The target is a protein from Kroppenstedtia in the Asp23 family, whose function is related to the cell envelope. The site considered here spans parts of its helices and the adjoining loops, and the binder is a nanobody of 113 residues.

Target sequence: MGAPEREVQGALEAAVAAAAANTEGIQKVTGCEVEVKSPESLVREGERAVTVRLKMVVEYGANIPEVGKRVAGGVRQTIFRISGWGLSEIVLEVEDVYLPDHTAEEGPEKG

Starting nanobody: EVQLVESGGGVVQPGGSLRLSCVASRISVSLNVMAWYRQTPGNQRDWLATINILGDTQYADSVKGRFTVSRDNAKNTVYLQMNSLRPEDTALYYCRDKTNDYWGQGTLVTVSS

Predicted starting complex, target first:
């Protein structure tokens, strides 16, 4: 893989991590790996094979399948807008489910 | 609505050069993945070159080293510089906004001795 492809891979990793982290239901992203492969048949069409592995902490009570769909959609769009390439494979790894901070549980009641 | 208007096509002798222009409206060429294609009668459009939003360029093997894609953000224009032209480069050349899937109408290039 040449230097231009490595630079795109790094830019994609940063953008994908940000897109995932900003998705509703995601507490944080703890890992992001983007791999760009250049099989000859795809290169001839101006394409690449992009795979993404994300490690995430989701908010407690989140609908995990729906959060996963939102993350996958946002990631696919992000990769396409930046590179023009399609997402070939995405692996979403939920490392933990986390409750909001204790301060979030202090919500007063009554008025 | 997005419009892409290609220009710069014409008749040129083998070994000659042409620069195609693609002026975009309602999108910024710097914020979208822009590409060039060409089509000969009876065939599908062939991908030639892409410039992504990072400025990285890619080329089909058939034109690598002879064609250069670039852009001028101030003029909102994408260029295809075509050098060492061959008769097989004769085609209708299209500009595409790959991000939003818009196509121009094409500009004809004829390479004839």
């Amino acid at each position: 893989m040449g230097a231009p492809e490595r630079e795109v891979q790094g830019a994609l990793e940063a953008a994908v991590a940000a897109a995932a982290a900003n998705t509703e239901g995601i507490q944080k992203v703890t890992g992001c790996e983007v791999e760009v492969k250049s099989p000859e048949s795809l290169v001839r069409e101006g394409e690449r094979a992009v795979t993404v592995r994300l490690k995430m902490v989701v908010e407690y009570g989140a609908n995990i399948p729906e959060v996963g769909k939102r993350v996958a959609g946002g990631v696919r769009q992000t990769i396409f807008r930046i590179s023009g390439w399609g997402l070939s494979e995405i692996v979403l790894e939920v490392e933990d489910v986390y409750l909001p901070d204790h301060t979030a549980e202090e919500g007063p009641e009554k008025g | 609505e997005v419009q892409l208007v290609e220009s710069g096509g014409g008749v040129v002798q083998p070994g000659g050069s042409l620069r195609l222009s693609c002026v975009a409206s309602r999108i910024s060429v710097s914020l979208n993945v822009m590409a060039w294609y060409r089509q000969t009668p009876g065939n599908q459009r062939d991908w030639l070159a892409t410039i992504n939003i990072l400025g990285d360029t890619q080329y089909a093997d058939s034109v690598k080293g002879r064609f250069t894609v670039s852009r001028d953000n101030a003029k909102n224009t994408v260029y295809l510089q075509m050098n060492s032209l061959r008769p097989e480069d004769t085609a209708l050349y299209y500009c595409r906004d790959k991000t939003n899937d818009y196509w121009g109408q094409g500009t004809l290039v004829t390479v004839s001795s």

Residues are numbered sequentially along each chain, not by an antibody convention. All structures and binding effects here come from computation, and none has been measured. Each candidate makes one replacement in the incumbent, the best design so far.

Q: With lysine 98 to leucine, would you expect a stronger or weaker binder?

A: Much weaker, by prediction. In CDR3, the binder's Lys98 forms a salt bridge with target Glu47, hydrogen bonds to the backbone of Gly84 and rests against Phe80. Leucine can supply neither polar interaction, which may be why the candidate finds no reliable binding position.

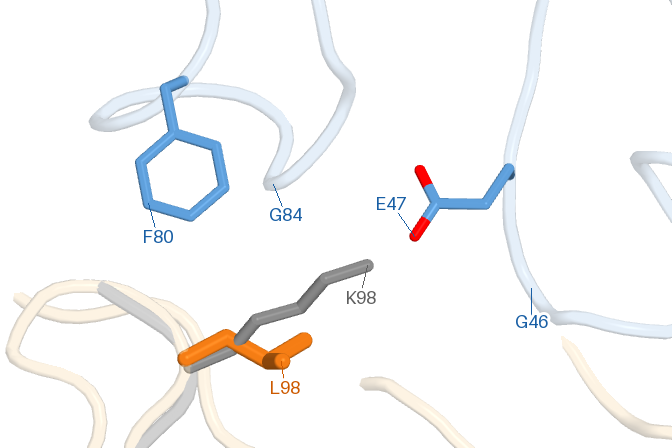
Lysine 98 to leucine, overlaid on the earlier design's pose near target Glu47, Phe80 and Gly84, with the old side chain gray, the new one orange and target residues blue. In every panel, a dashed line is a polar contact in that particular model; the text counts only contacts that most of the models share.

Q: Does aspartate 56 to tryptophan reduce the binder's predicted affinity?

A: No, predicted affinity increases. The binder's Asp56, in CDR2, touches target Val8 but sits near the similarly charged Glu7. Tryptophan lies against target Pro4, Glu5, Val8 and Trp85, and hydrogen bonds to the Pro4 backbone. Broader packing and relief from repulsion probably both contribute. This candidate becomes the incumbent.

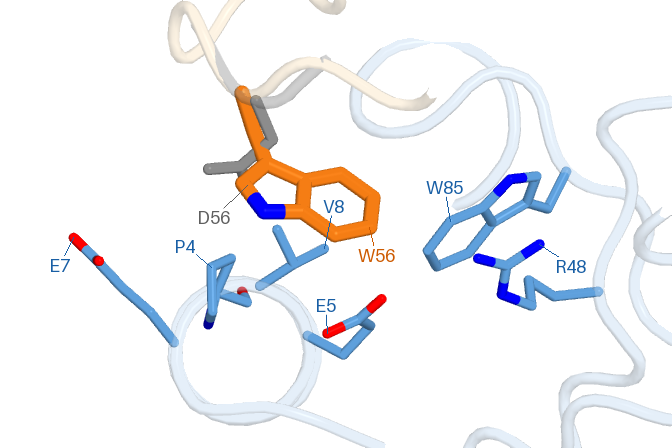
Aspartate 56 to tryptophan, with target Pro4, Glu7, Val8 and Trp85.

Q: What is the verdict on lysine 98 to proline: a help, a hindrance, or neither?

A: A large predicted hindrance. The incumbent's lysine still reaches target Glu47 and Gly84. Proline has neither the length nor the charge to do so, and its ring may also distort CDR3. No convincing complex emerges.

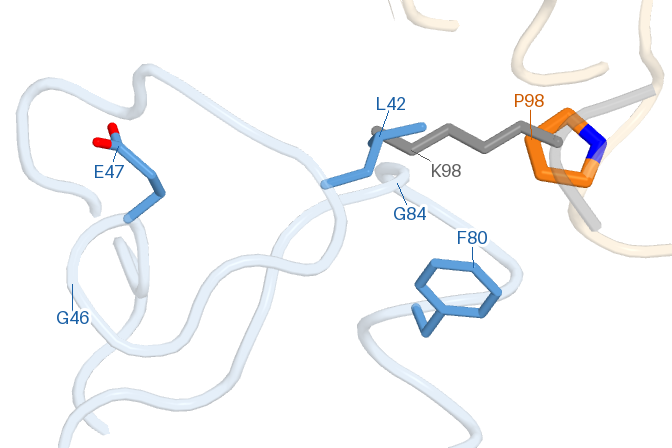
Lysine 98 to proline, near target Glu47, Phe80 and Gly84.

Q: Does tryptophan 56 to glutamate give better computed affinity than the incumbent has?

A: No, computed affinity is poorer. Of the target patch that tryptophan covers, glutamate touches only Val8, and it returns a negative charge to an acidic neighborhood. The binder's Leu54 picks up contacts with target Val8 and Ala11, apparently too little to compensate.

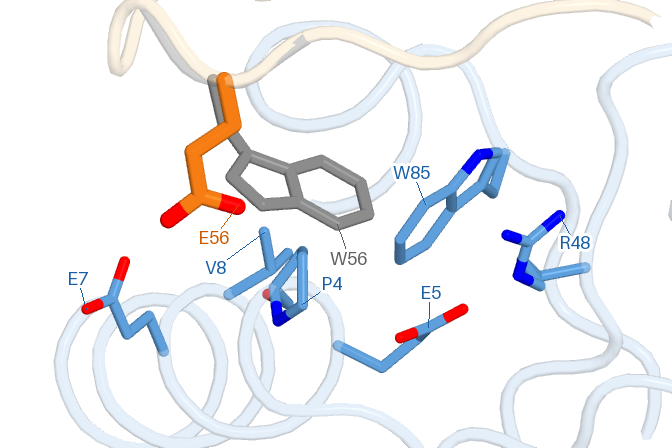
Tryptophan 56 to glutamate, beside target Glu5, Glu7, Val8 and Trp85.

Q: Is valine 33 to threonine an improvement or a regression?

A: A large regression in modelled binding. The binder's Val33, in CDR1, sits against target Gly84, and so does threonine, so the contacts do not explain the loss. One possibility is that a hydroxyl is costly to bury where a methyl group used to fit.

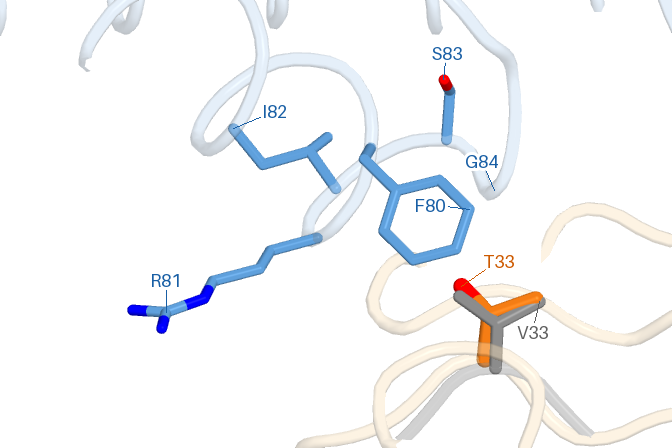
Valine 33 to threonine, with the target stretch from Phe80 to Gly84.

Q: Would you expect threonine 99 to alanine to make a stronger or weaker binder?

A: A far weaker one is predicted. The binder's Thr99, in CDR3, leans on target Arg81, while the alanine candidate cannot be placed with confidence. The smaller side chain may give up that support or alter the loop beside Lys98.

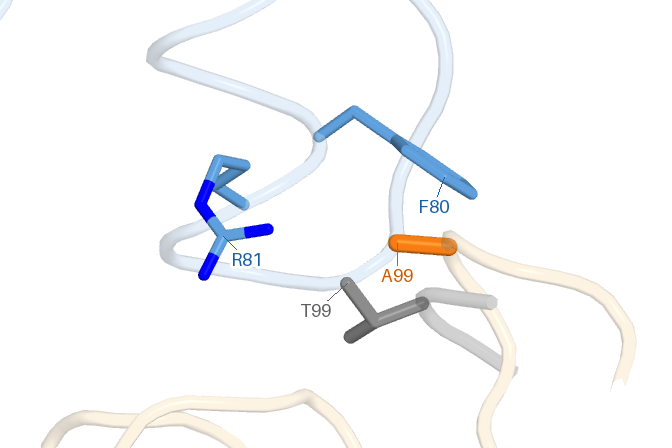
Threonine 99 to alanine, next to target Phe80 and Arg81.

Q: Does tryptophan 56 to lysine lower the modelled affinity?

A: Yes, modelled affinity falls sharply, and the binding position becomes uncertain. A positive charge might look suitable near target Glu5 and Glu7, but a flexible lysine probably cannot cover Pro4, Val8 and Trp85 as the broad tryptophan ring does.

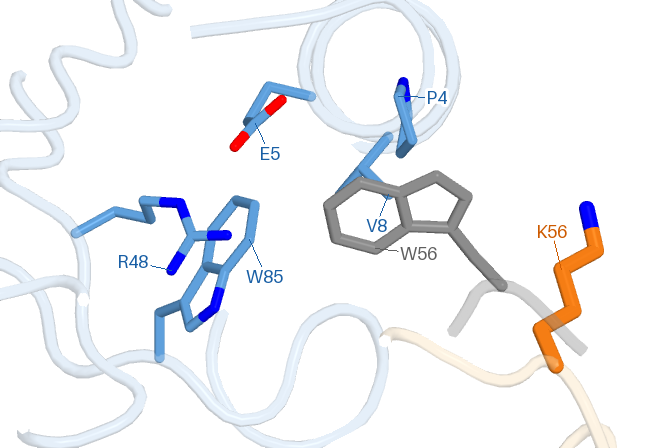
Tryptophan 56 to lysine, with target Pro4, Glu5, Val8 and Trp85.

Q: Is lysine 98 to methionine a help, a hindrance, or neither?

A: A major hindrance, as computed. Methionine approximates lysine's length and flexibility but lacks the charged amino group that engages target Glu47 and the Gly84 backbone. With no dependable complex predicted, shape alone seems insufficient here.

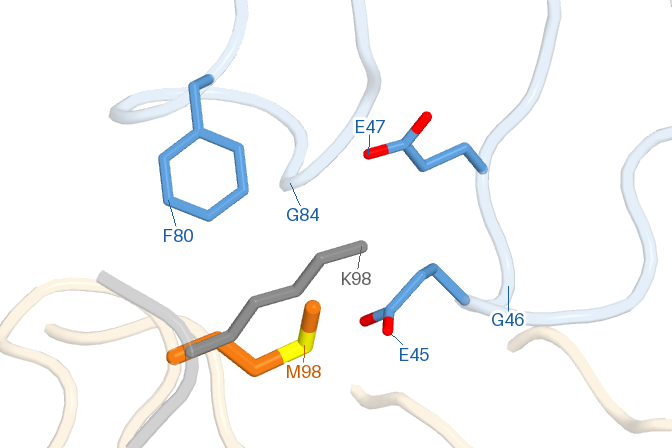
Lysine 98 to methionine, near target Glu45, Glu47 and Gly84.

Q: Does lysine 98 to glutamine improve on the incumbent's predicted affinity?

A: No, predicted affinity is much poorer, with no clear docking arrangement. Glutamine could in principle donate a hydrogen bond to target Gly84, but it cannot form the salt bridge with Glu47. That points to a need for the charge itself.

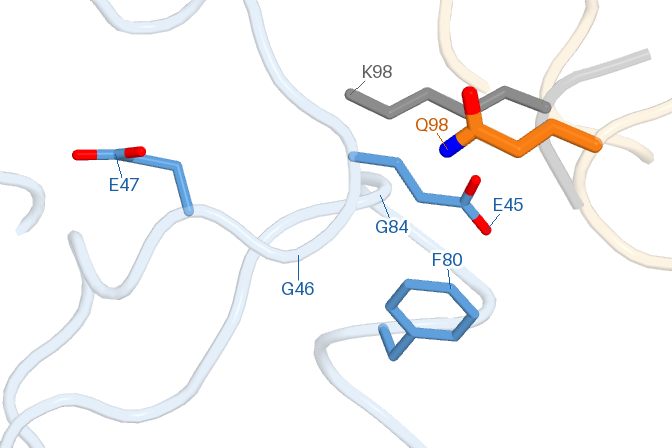
Lysine 98 to glutamine, alongside target Glu47, Phe80 and Gly84.

Q: Compared with the incumbent, is valine 33 to leucine an improvement or a regression?

A: A steep predicted regression. Leucine keeps the position hydrophobic, yet the candidate has no trustworthy fit. Valine lies against target Gly84, which is essentially bare backbone, so a longer side chain may hold the surfaces apart.

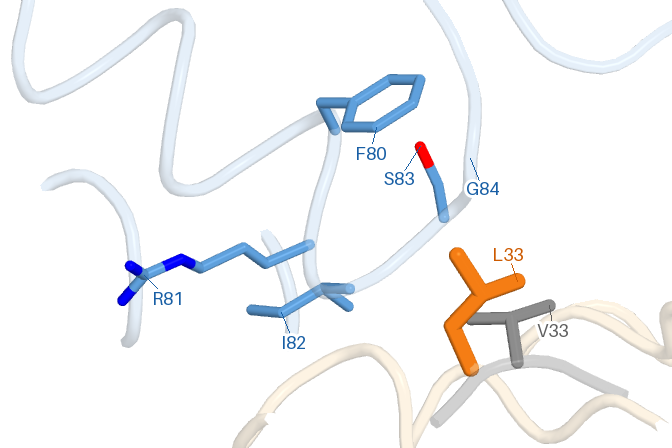
Valine 33 to leucine, by target Phe80, Ser83 and Gly84.

Q: With valine 33 to tyrosine, should we expect stronger or weaker binding?

A: Much weaker binding is expected. A bulky ring with a polar tip replaces the compact contact with target Gly84, and the nanobody's placement is unresolved. Crowding is a plausible cause.

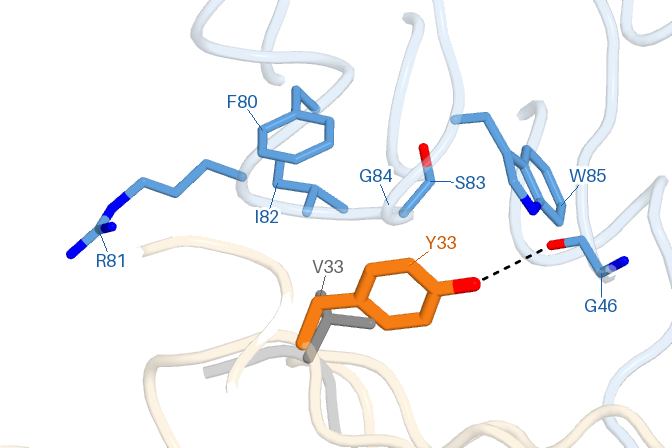
Valine 33 to tyrosine, with target Gly46 and Phe80 through Trp85.

Q: Does glutamine 58 to glutamate reduce computed affinity?

A: No, computed affinity rises. In CDR2, the binder's Gln58 touches and hydrogen bonds to target Trp85. Glutamate instead forms a salt bridge with target Arg48, the likely source of the gain. Elsewhere, binder Tyr37 gains a hydrogen bond to target Glu45 and binder Leu54 meets target Val8, while binder Lys98 loses its hydrogen bond to target Gly84. The new incumbent carries both Trp56 and Glu58.

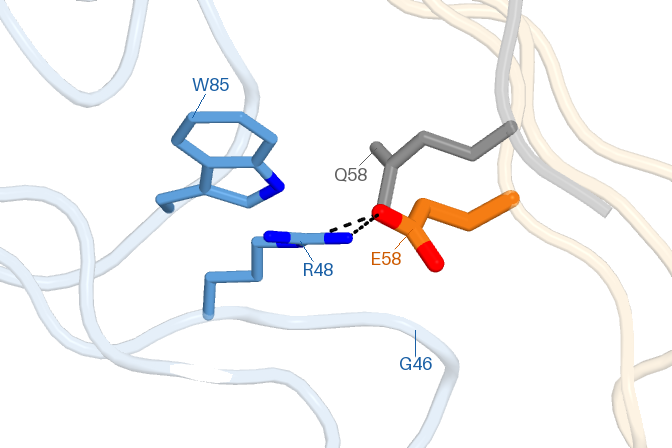
Glutamine 58 to glutamate, among target Gly46, Arg48 and Trp85.

Q: How would you judge lysine 98 to glutamate: help, hindrance, or neither?

A: A severe hindrance to predicted binding. The incumbent's Lys98 now pairs with target Glu45 as well as Glu47. Reversing its charge presumably turns attraction into repulsion, and no credible complex results.

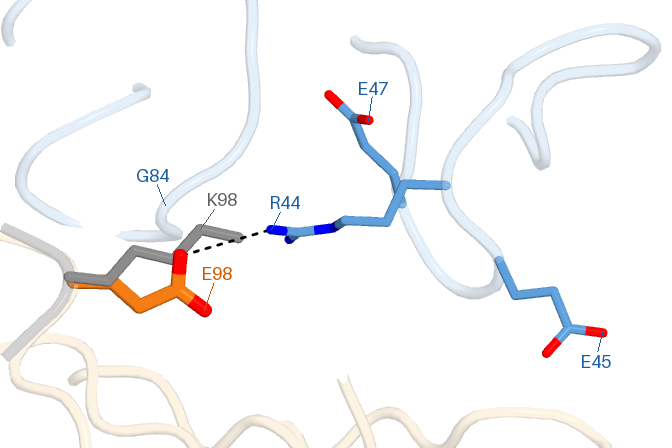
Lysine 98 to glutamate, near target Arg44, Glu45 and Glu47.

Q: Does leucine 54 to phenylalanine give better modelled affinity than the incumbent has?

A: No, modelled affinity is far poorer. Either side chain at this CDR2 position touches target Val8, Ala11 and Ile82, and binder Thr99 even regains contact with target Arg81. The contacts leave the loss unexplained, though a rigid ring may fit this hydrophobic patch less comfortably.

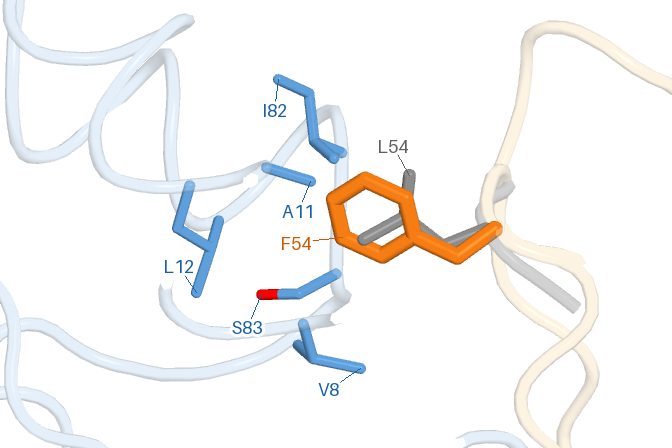
Leucine 54 to phenylalanine, with target Val8, Ala11 and Ile82.

Q: Is valine 33 to alanine a step forward or back?

A: A long step back in the prediction, leaving no well-defined binding position. Alanine may be too short to preserve valine's contact with target Gly84. Since smaller, larger and more polar replacements all lose, this spot appears to select for both shape and hydrophobicity.

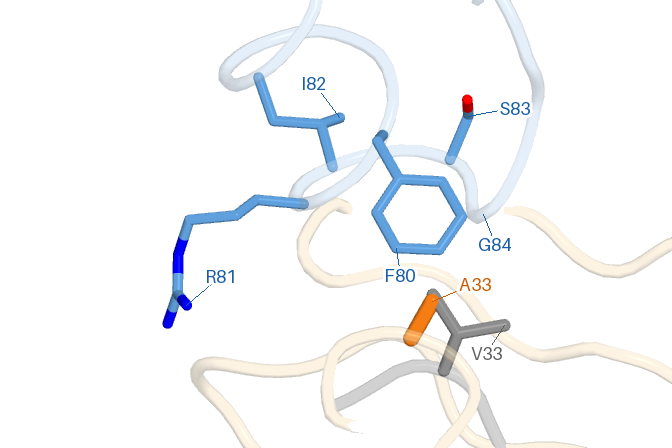
Valine 33 to alanine, beside target Phe80, Ser83 and Gly84.

Q: Would you predict a stronger or weaker binder from arginine 96 to isoleucine?

A: Weaker, as modelled. The binder's Arg96, in CDR3, forms a salt bridge with target Glu45, whereas isoleucine makes no lasting contact. Binder Tyr37 also loses its hold on that glutamate. Added packing between binder Glu58 and target Arg48 apparently does not cover the cost.

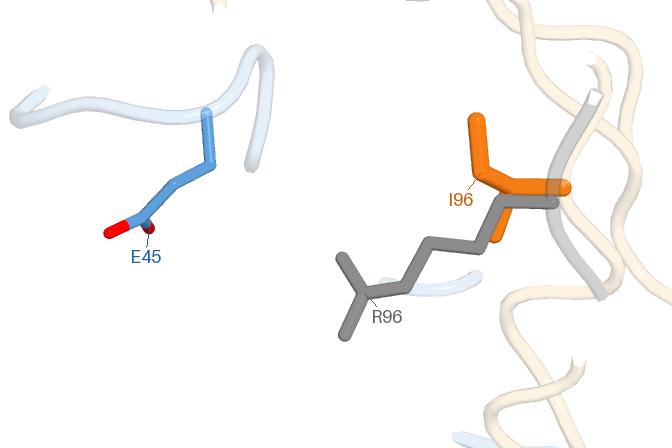
Arginine 96 to isoleucine, with target Glu45.

Q: Does asparagine 52 to alanine reduce predicted affinity?

A: No, predicted affinity improves. Both side chains at this CDR2 position touch target Ser83, but with alanine the nanobody shifts. Its Val33 now meets target Phe80, its Trp47 meets target Val43, and its Tyr37 hydrogen bonds to the backbone of target Glu45 instead of the side chain. Binder Ile53 gives up its packing and backbone hydrogen bond with target Ile82. The smaller residue may let the whole interface settle better, and the replacement is kept.

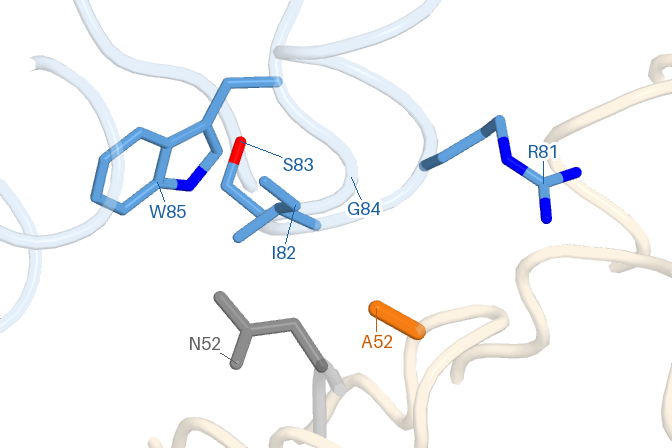
Asparagine 52 to alanine, with the target stretch from Arg81 to Trp85.

The best design overall combines aspartate 56 to tryptophan, glutamine 58 to glutamate and asparagine 52 to alanine. It is predicted to bind far better than the starting nanobody, with a confidently modelled interface.

Final sequence: EVQLVESGGGVVQPGGSLRLSCVASRISVSLNVMAWYRQTPGNQRDWLATIAILGWTEYADSVKGRFTVSRDNAKNTVYLQMNSLRPEDTALYYCRDKTNDYWGQGTLVTVSS

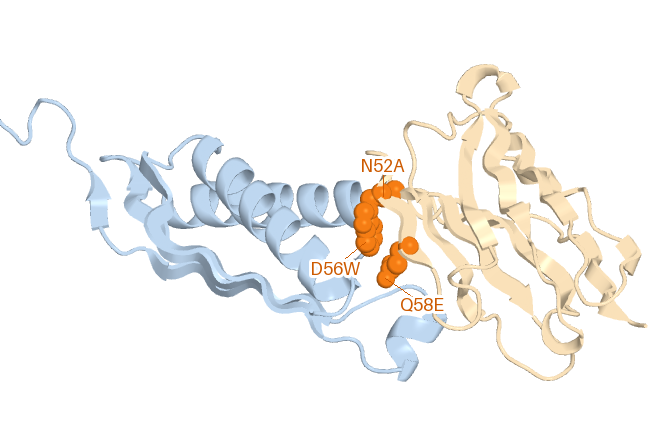
The whole final complex, with the target pale blue, the binder pale orange and side chains that differ from the start as orange spheres.

So what does this target want? The predictions favor charges matched to their local partners: lysine at binder position 98 for target Glu47 and the nearby glycine backbones, and glutamate at 58 for target Arg48. Arginine is preferred to isoleucine at binder position 96, although its salt bridge is not seen in the final complex.

They also favor carefully sized packing. The binder does best with a broad tryptophan at 56 against target Val8, Ser83 and Trp85, a small alanine at 52 against Ser83, and valine at 33 against Phe80 and Gly84, while keeping its own Leu54 and Thr99. Its Tyr37, Trp47 and Ile53 add hydrogen bonds to the target's backbone, though no candidate tests them.

On the binder, the predictions argue against removing or reversing the charge at 98, putting a charged residue at 56, enlarging 54 to phenylalanine, trimming 99 to alanine, or changing the size or polarity of Val33.